Researcher: A protein face built from strands and loops mixes greasy side chains, charges and exposed backbone, and a binder must make up for the water it displaces from each. How does a nanobody manage that on this YchJ family metal-binding protein from an unclassified Thiomicrorhabdus?

Target: MIDEQECDCGSGKSFTECCGPILAGKKVAESAEALMRSRYCAFKRKNESYLLASWANETRPESIEFTPDLEWVKLQINGRKMGRKKDSEGWVTFVAHYRMGQSGLTGYLHEKSYFRKEADGLWRYVDGEVKSS

Starting nanobody: QVQLQESGGGLVQAGGSLRLSCAASGNLNQIVFMGWYRQAPGKEREFVAGILLPDPALADSVKGRFTISRDNAKNTVYLQMNSLKPEDTAVYYCAAIDIRNQKTYWGQGTQVTVSS

Modelled complex:
Amino acid sequence: MIDEQECDCGSGKSFTECCGPILAGKKVAESAEALMRSRYCAFKRKNESYLLASWANETRPESIEFTPDLEWVKLQINGRKMGRKKDSEGWVTFVAHYRMGQSGLTGYLHEKSYFRKEADGLWRYVDGEVKSS
Amino acid sequence: QVQLQESGGGLVQAGGSLRLSCAASGNLNQIVFMGWYRQAPGKEREFVAGILLPDPALADSVKGRFTISRDNAKNTVYLQMNSLKPEDTAVYYCAAIDIRNQKTYWGQGTQVTVSS
């Protein structure tokens, strides 16, 4: 089993104590940061249904075509603005590192992501601003 | 809306050379990777070469024989294929990747056939 596996989001917690219950629908993300971390894990695991469900309706794609040959390897949260339990919106700035499988090329995505707590009480990803690398 | 147009495929004798071109158009400001994949009949699509700004990479099986380059003014990526072998026979696809949105744009494919 993977019950001792550290969560891929880099929180320092085990998967079962961090993003696992959120991806499984047993808990909801209670902050923009928690949602961001869960979505990173969902991307790494190619969990389309979670990604679409956690996306705001007006920006949600109809489907996700996961990038072939790409592996997410590390997430670093660099900043937060609002996005706590009492807030209705929030921003999370992060760097997500990736590796192109067979080539060994590495790169990173630097993004300031915008999140909103919607009328149903759930945080959703709205959009993001990509920072130049 | 990104469109990719491949050219330069064809039939070539083993040991010969071909140069593939992939011209990109549309909204390119989110594209971080352009490169080539190939697919032989009955096989999965496999990586050949790519440029992830600014670094090029090549699959091990083609190192020393293929090179990849990019003309940023023309938004075009070239694959120079030298010392071609029958096992290089495949449909070659250009790909452009928007990593933020997990979107891969593909060209139509161009057939490369290497006769022995």
């Amino acid at each position: 089993m993977i019950d001792e596996q550290e969560c891929d989001c880099g929180s320092g917690k085990s998967f079962t104590e961090c993003c696992g219950p959120i991806l499984a629908g047993k808990k909801v993300a209670e902050s923009a940061e928690a949602l961001m971390r869960s979505r990173y894990c969902a991307f790494k695991r190619k969990n389309e249904s979670y990604l679409l469900a956690s996306w705001a309706n007006e920006t949600r794609p109809e489907s996700i075509e996961f990038t072939p040959d790409l592996e997410w390897v590390k997430l670093q949260i660099n900043g937060r603005k609002m996005g706590r339990k009492k807030d209705s919106e929030g921003w999370v700035t992060f760097v997500a590192h990736y590796r192109m499988g067979q080539s060994g090329l590495t790169g990173y995505l630097h993004e300031k992501s915008y999140f909103r707590k919607e009328a149903d009480g759930l945080w959703r990803y709205v959009d993001g601003e990509v920072k130049s690398s | 809306q990104v469109q990719l147009q491949e050219s330069g495929g064809g039939l070539v004798q083993a040991g010969g050379s071909l140069r593939l071109s992939c011209a990109a158009s549309g909204n390119l400001n989110q594209i971080v990777f352009m490169g080539w994949y190939r697919q032989a009949p009955g096989k999965e699509r496999e990586f050949v070469a790519g440029i992830l700004l600014p670094d090029p990479a090549l699959a091990d099986s083609v190192k020393g024989r293929f090179t990849i380059s990019r003309d940023n003014a023309k938004n075009t990526v070239y694959l120079q294929m030298n010392s071609l072998k029958p096992e290089d026979t495949a449909v070659y696809y250009c790909a452009a990747i928007d990593i933020r949105n997990q979107k891969t744009y593909w060209g139509q494919g161009t057939q490369v056939t290497v006769s022995s």

Modeller: Every structure and outcome here is a computed prediction, with no assay behind it. Numbering runs sequentially along each chain, without an antibody scheme. The starting nanobody has no reliably placed binding position. Each mutant is compared with the parent sequence, the best design up to that point.

Researcher: What does I99M/Q102Y, in CDR3, do?

Modeller: Predicted binding is reduced. Neither version settles convincingly on the target, so there are no contacts to explain the difference, and the parent sequence stays.

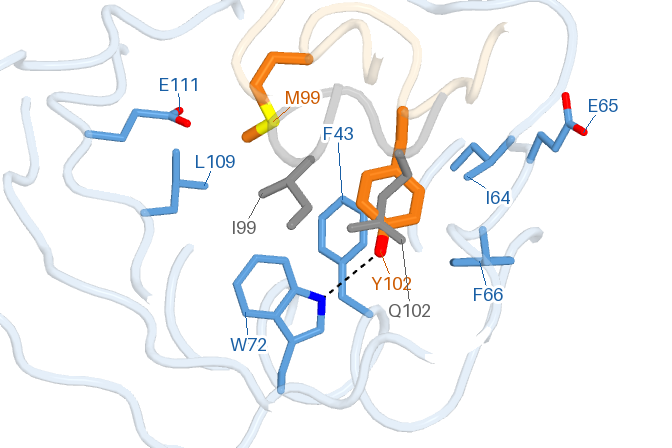
I99M/Q102Y near the target's Phe43, Phe66 and Trp72, with old side chains gray, new ones orange and target residues blue. Each close-up shows one of several predicted models, with close polar atoms joined by dashes; a bond that most other predictions lack is treated as absent in the text.

Researcher: And Q102D alone?

Modeller: Predicted binding is improved, and a defined complex appears. The binder's Asp102 rests against the target's Phe43 and Phe66 and hydrogen-bonds with both the backbone and side chain of target Thr67. A carboxylate is a strong hydrogen-bond acceptor, which may help it anchor to this loop where glutamine does not. This becomes the parent sequence.

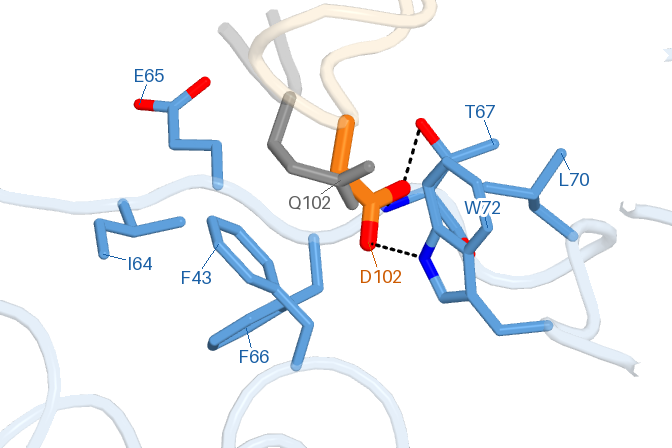
Q102D with the target's Phe43, Phe66 and Thr67.

Researcher: What about V32N/I99V?

Modeller: That mutant is a better predicted binder, and both mutations are kept. In CDR1, Val32 only grazes the target's Tyr98, whereas Asn32 hydrogen-bonds to target Ser133. The smaller Val99 keeps isoleucine's contacts with target Leu70, Trp72 and Tyr98 but gives up Leu109. Elsewhere, the binder's Lys103 gains a salt bridge to target Glu65. The credit cannot be divided between the mutations.

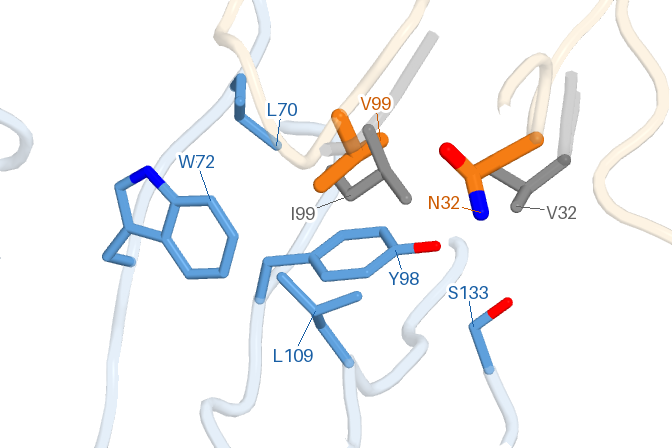
V32N/I99V with the target's Leu70, Trp72, Tyr98 and Ser133.

Researcher: How does I97V, in CDR3, compare?

Modeller: It is predicted to bind better and is carried forward. Both side chains lie against the target's Thr67, so the contacts do not explain the gain. Valine may simply fit the space more easily.

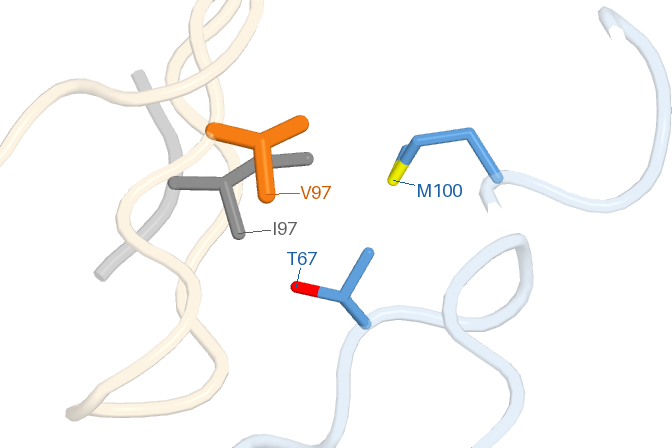
I97V beside the target's Thr67 and Met100.

Researcher: What happens with L52I, in CDR2?

Modeller: It is superior by the score and joins the parent sequence. Ile52 keeps leucine's contacts with the target's Tyr98 and Leu105 but loses Thr106. Hydrogen bonds also disappear between binder Tyr37 and target Asp69, binder Phe47 and target Gln102, and binder Asp102 and the side chain of target Thr67. These losses cannot account for a gain; perhaps branching nearer the backbone suits the loop's shape.

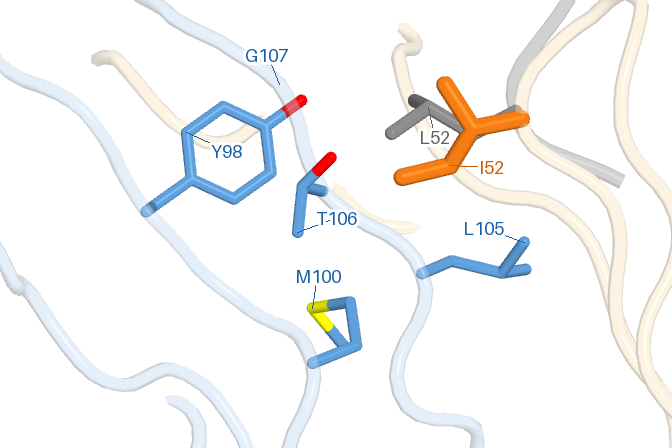
L52I with the target's Tyr98, Leu105 and Thr106.

Researcher: Does V99A make a difference?

Modeller: Predicted binding is essentially unchanged. Alanine still meets the target's Trp72 and Tyr98, though it no longer reaches Leu70, and the binder's Ile52 shifts from target Tyr98 to Thr106. A small nonpolar group seems sufficient against these aromatic rings. The parent sequence retains Val99.

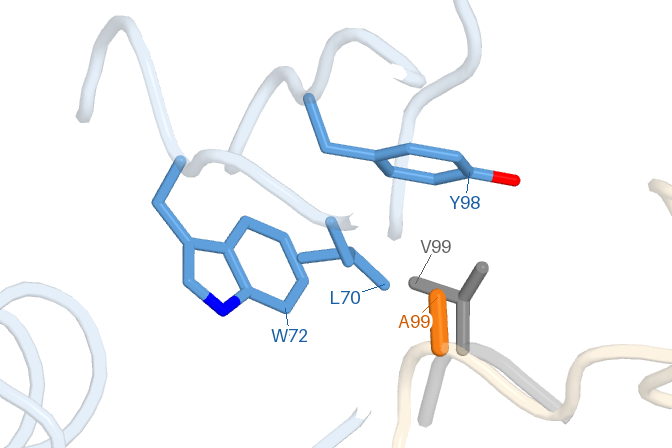
V99A with the target's Leu70, Trp72 and Tyr98.

Researcher: And K103N, in CDR3?

Modeller: It is a much poorer predicted binder. Lys103 forms a salt bridge with the target's Glu65, while the shorter, neutral asparagine only brushes Glu65 and Thr67. The binder's neighboring Asp102 also loses its backbone hydrogen bond with target Phe66. The charge pair probably helps hold this stretch of CDR3 against the target loop, and lysine stays.

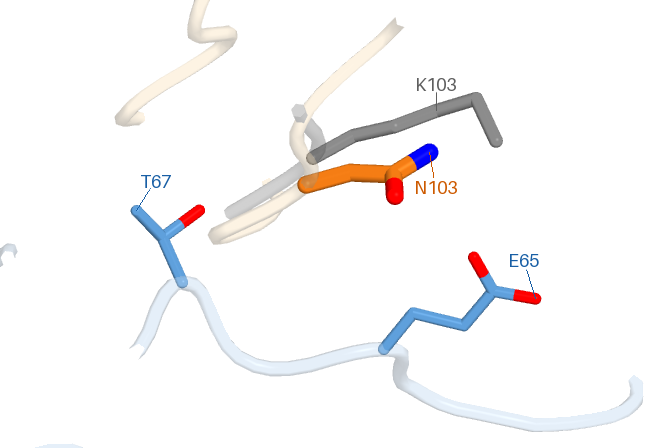
K103N beside the target's Glu65 and Thr67.

Researcher: What does D102E give?

Modeller: Predicted binding is about the same, so Asp102 remains. Glutamate keeps the contact with the target's Phe66 and the hydrogen bond to the backbone of Thr67. It loses the backbone pairing with Phe66, but reaches target Leu70 and hydrogen-bonds to Trp72. The shared carboxylate appears to matter more than its exact reach.

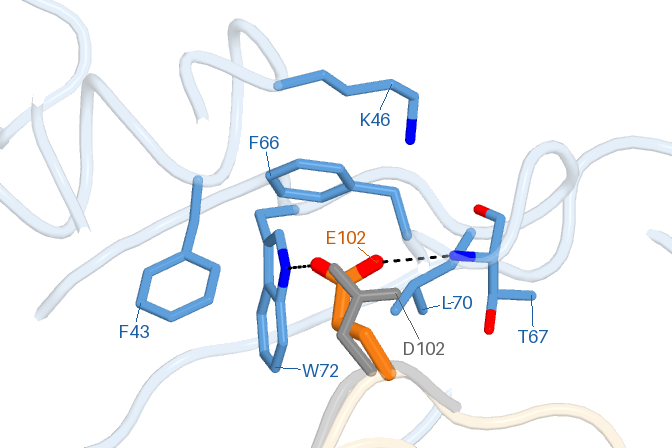
D102E with the target's Phe66, Thr67, Leu70 and Trp72.

Researcher: How does I52R fare?

Modeller: It is predicted to bind far worse and is dropped. Arginine hydrogen-bonds to the backbone of target Thr106 and lies against Gly107, but abandons isoleucine's contacts with Tyr98 and Leu105. Hydrogen bonds gained elsewhere do not compensate, which suggests that this hydrophobic patch needs a nonpolar partner.

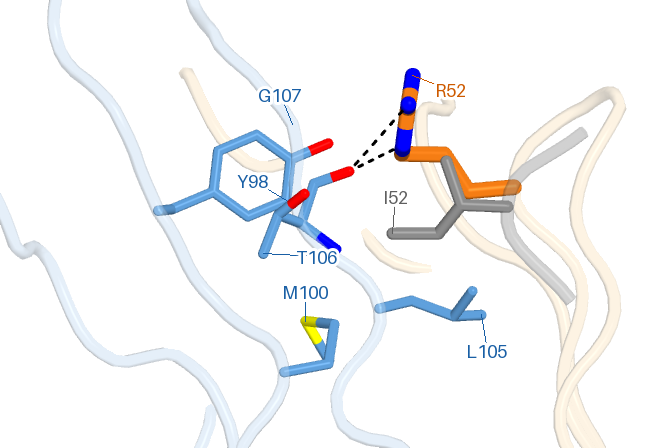
I52R with the target's Tyr98, Leu105, Thr106 and Gly107.

Researcher: What of I51V/I52L?

Modeller: The pair is inferior by the score, and neither is kept. Binder position 51 scarcely meets the target's Leu105 with either side chain. Leu52 restores the contact with target Thr106 and the hydrogen bonds lost with L52I. The result agrees with the earlier preference for isoleucine, though Val51 may contribute. More contacts need not mean better predicted binding.

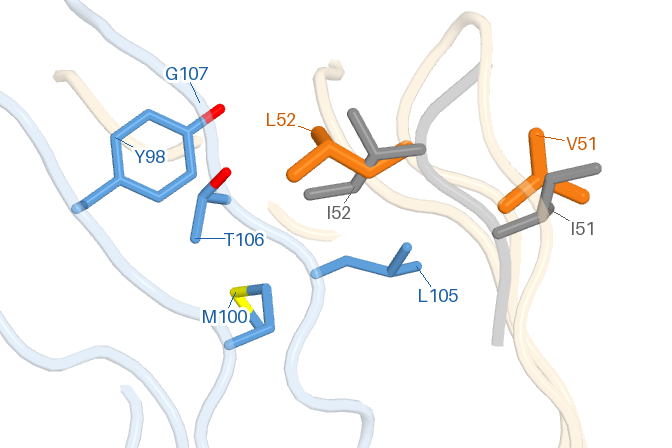
I51V/I52L near the target's Tyr98, Leu105 and Thr106.

Researcher: And I52Y?

Modeller: Predicted binding is sharply reduced. Where Ile52 sits against the target's Tyr98 and Leu105, the tyrosine mutant cannot be placed with any certainty. The ring may be too bulky, although there is no dependable structure to confirm that. Isoleucine stays.

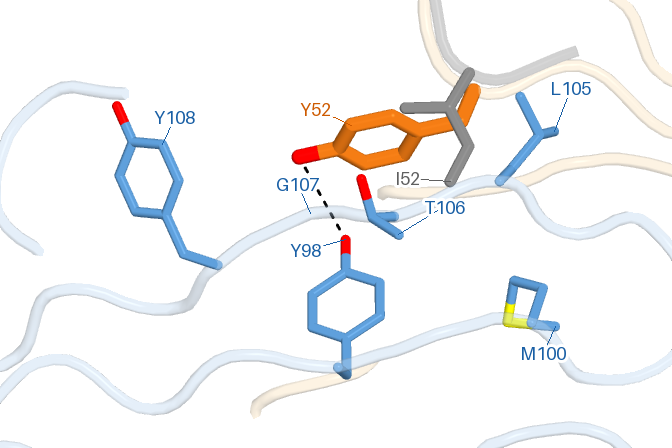
I52Y near the target's Tyr98, Met100 and Leu105.

Researcher: What does T104V, in CDR3, do?

Modeller: It makes a poorer predicted binder. Valine has nearly threonine's shape but no hydroxyl, so the hydrogen bond to the target's Thr67 is lost and the side chain leans on Glu65. The binder's Asp102 also trades its backbone pairing with target Phe66 for a bond to Thr67. The hydroxyl appears useful, and Thr104 is retained.

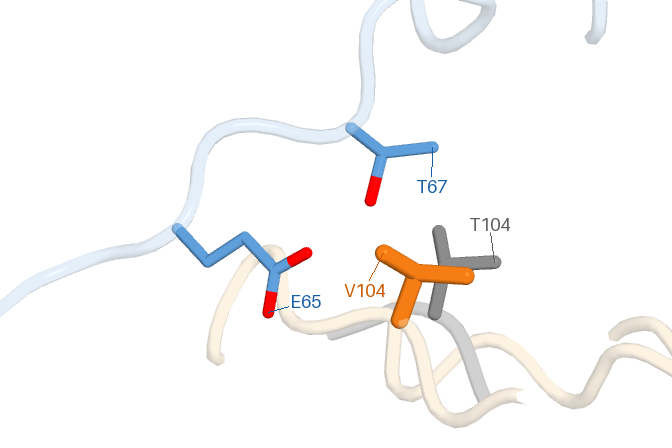
T104V beside the target's Glu65 and Thr67.

Researcher: How about G50L/T104S?

Modeller: That mutant is far inferior by the score and is discarded. Ser104 preserves the hydrogen bond to the target's Thr67 and adds a backbone pairing with Glu65. In CDR2, Gly50 hardly contacts target Leu105, while Leu50 presses on target Met100. Meanwhile the binder's Phe33, Ile52 and Ala57 lose contact with target Leu105, Tyr98 and Ser103, respectively. Crowding by leucine is a plausible cause, but neither mutation is seen alone.

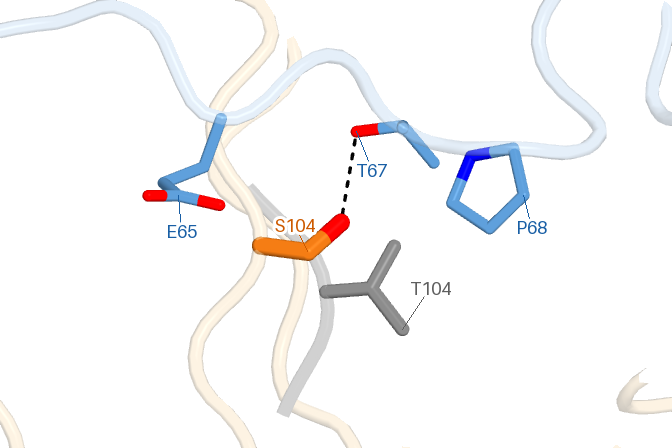
T104S with the target's Glu65, Thr67 and Pro68.

Researcher: And R100G, in CDR3?

Modeller: Predicted binding is greatly reduced. Arg100 lies along the target's Leu109 and Val130, forms a salt bridge with Glu111 and hydrogen-bonds to the backbone of Gly128. Glycine leaves only a faint contact with Leu109 and may also loosen the loop. Arginine's long stem and charged tip seem well matched to this mixed surface, so it stays.

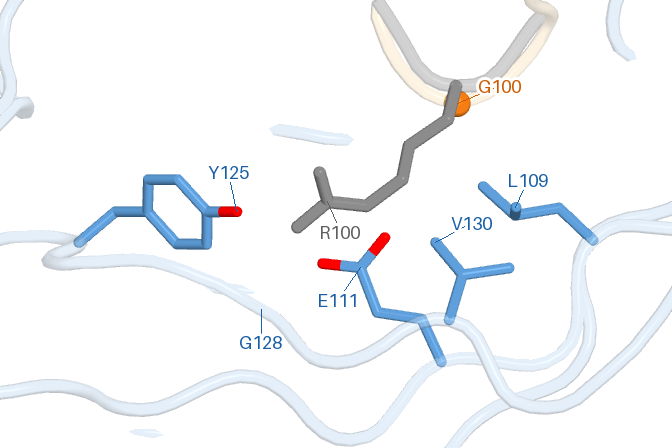
R100G with the target's Leu109, Glu111, Gly128 and Val130.

Researcher: What happens with D102I?

Modeller: The mutant is predicted to bind much worse, and Asp102 is kept. Isoleucine moves to the target's Phe43 and Ile64, and its backbone pairs with Glu65 in place of Phe66. It cannot make the side-chain hydrogen bond to the backbone of target Thr67 that both acids provide. The binder's Val99 also loses target Trp72. Despite the nearby aromatic rings, this position seems to need a polar anchor.

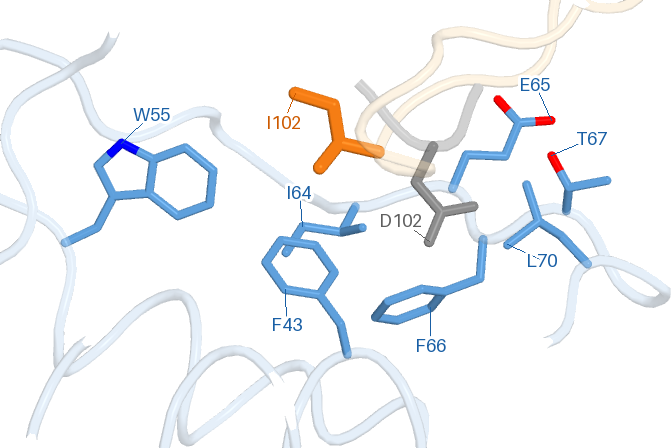
D102I with the target's Phe43, Ile64, Glu65, Phe66 and Thr67.

Researcher: What does F33Y/D55S/A57S/D98I do?

Modeller: Predicted binding is improved, and all four enter the parent sequence. In CDR1, Tyr33 covers the target's Met100 and Leu105 as phenylalanine does. In CDR2, Ser57 keeps alanine's contacts with target Ser103 and Leu105 and adds a hydrogen bond to the backbone of Ser103. Binder position 55 stays at the fringe of Leu105, and position 98 in CDR3 has no lasting target contact before or after. Elsewhere, binder Asn32 regains target Ser133, Ile52 reaches Thr106, and Asp102 pairs with the backbone of Thr67. The new hydroxyl bond may help, as may removing two negative charges near a target bearing acidic residues, but no single mutation can be credited.

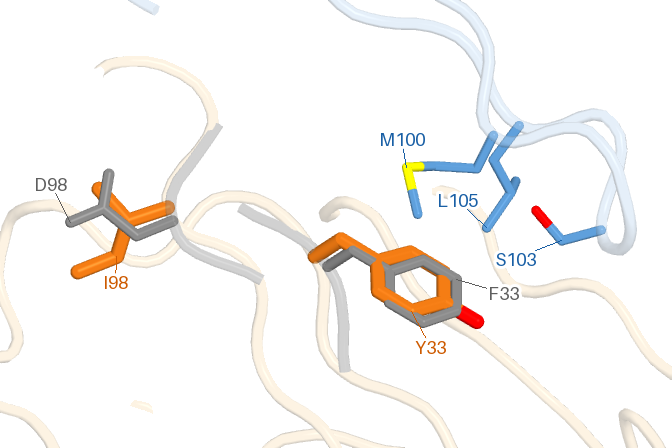
F33Y and D98I, with the target's Met100, Ser103 and Leu105.

Researcher: And V97P?

Modeller: It is a far poorer predicted binder, so valine remains. Proline still touches the target's Thr67, but the binder's Asp102 and Thr104 both lose backbone hydrogen bonds to that residue, and Asn32 loses its hydrogen bond to target Ser133. Proline restricts the backbone and lacks an amide hydrogen, so it probably distorts CDR3 from its base.

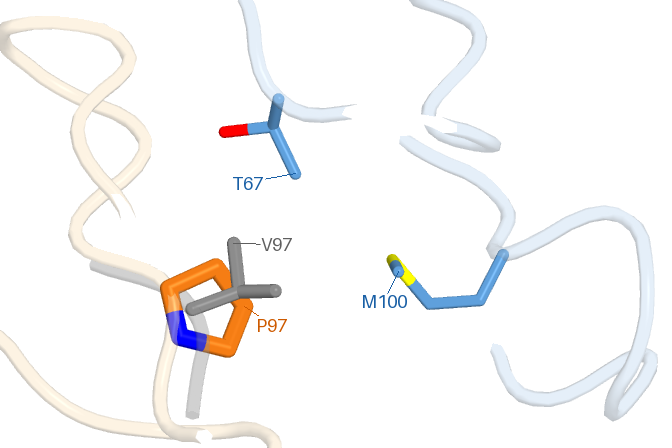
V97P beside the target's Thr67 and Met100.

Researcher: Which design is best overall?

Modeller: The one carrying V32N/F33Y/L52I/D55S/A57S/I97V/D98I/I99V/Q102D. It is predicted to bind far better than the start, with a confidently modelled interface.

Final nanobody: QVQLQESGGGLVQAGGSLRLSCAASGNLNQINYMGWYRQAPGKEREFVAGIILPSPSLADSVKGRFTISRDNAKNTVYLQMNSLKPEDTAVYYCAAVIVRNDKTYWGQGTQVTVSS

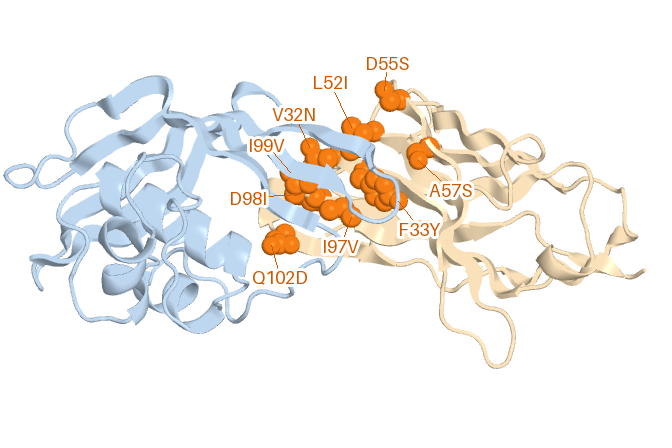
The final complex, with the target pale blue, the binder pale orange and side chains that differ from the start as orange spheres.

Researcher: So what does this target want from a binder?

Modeller: The predictions favor a CDR3 that meets the target's loop from Glu65 to Thr67 with polar groups: an acid at binder position 102, lysine at 103 and a hydroxyl at 104. They favor arginine at 100, which in the final model spans target Leu109 and Val130, pairs with Glu111 and Asp127, and hydrogen-bonds to Tyr125 and Gly128. Small nonpolar side chains suit binder positions 97 and 99, with valine at 97 and valine or alanine at 99.

On the target's hydrophobic patch of Tyr98, Met100 and Leu105, the favored design places Ile52 and an aromatic ring at 33. Around it, binder Asn32 and Ser57 supply hydrogen bonds, and framework Phe47 rests on target Gln102 and Ser103.

The predictions disfavor arginine or tyrosine at binder position 52, proline at 97, loss of the positive side chains at 100 and 103, and nonpolar replacements at 102 and 104. Less certainly, they also disfavor added bulk at 50.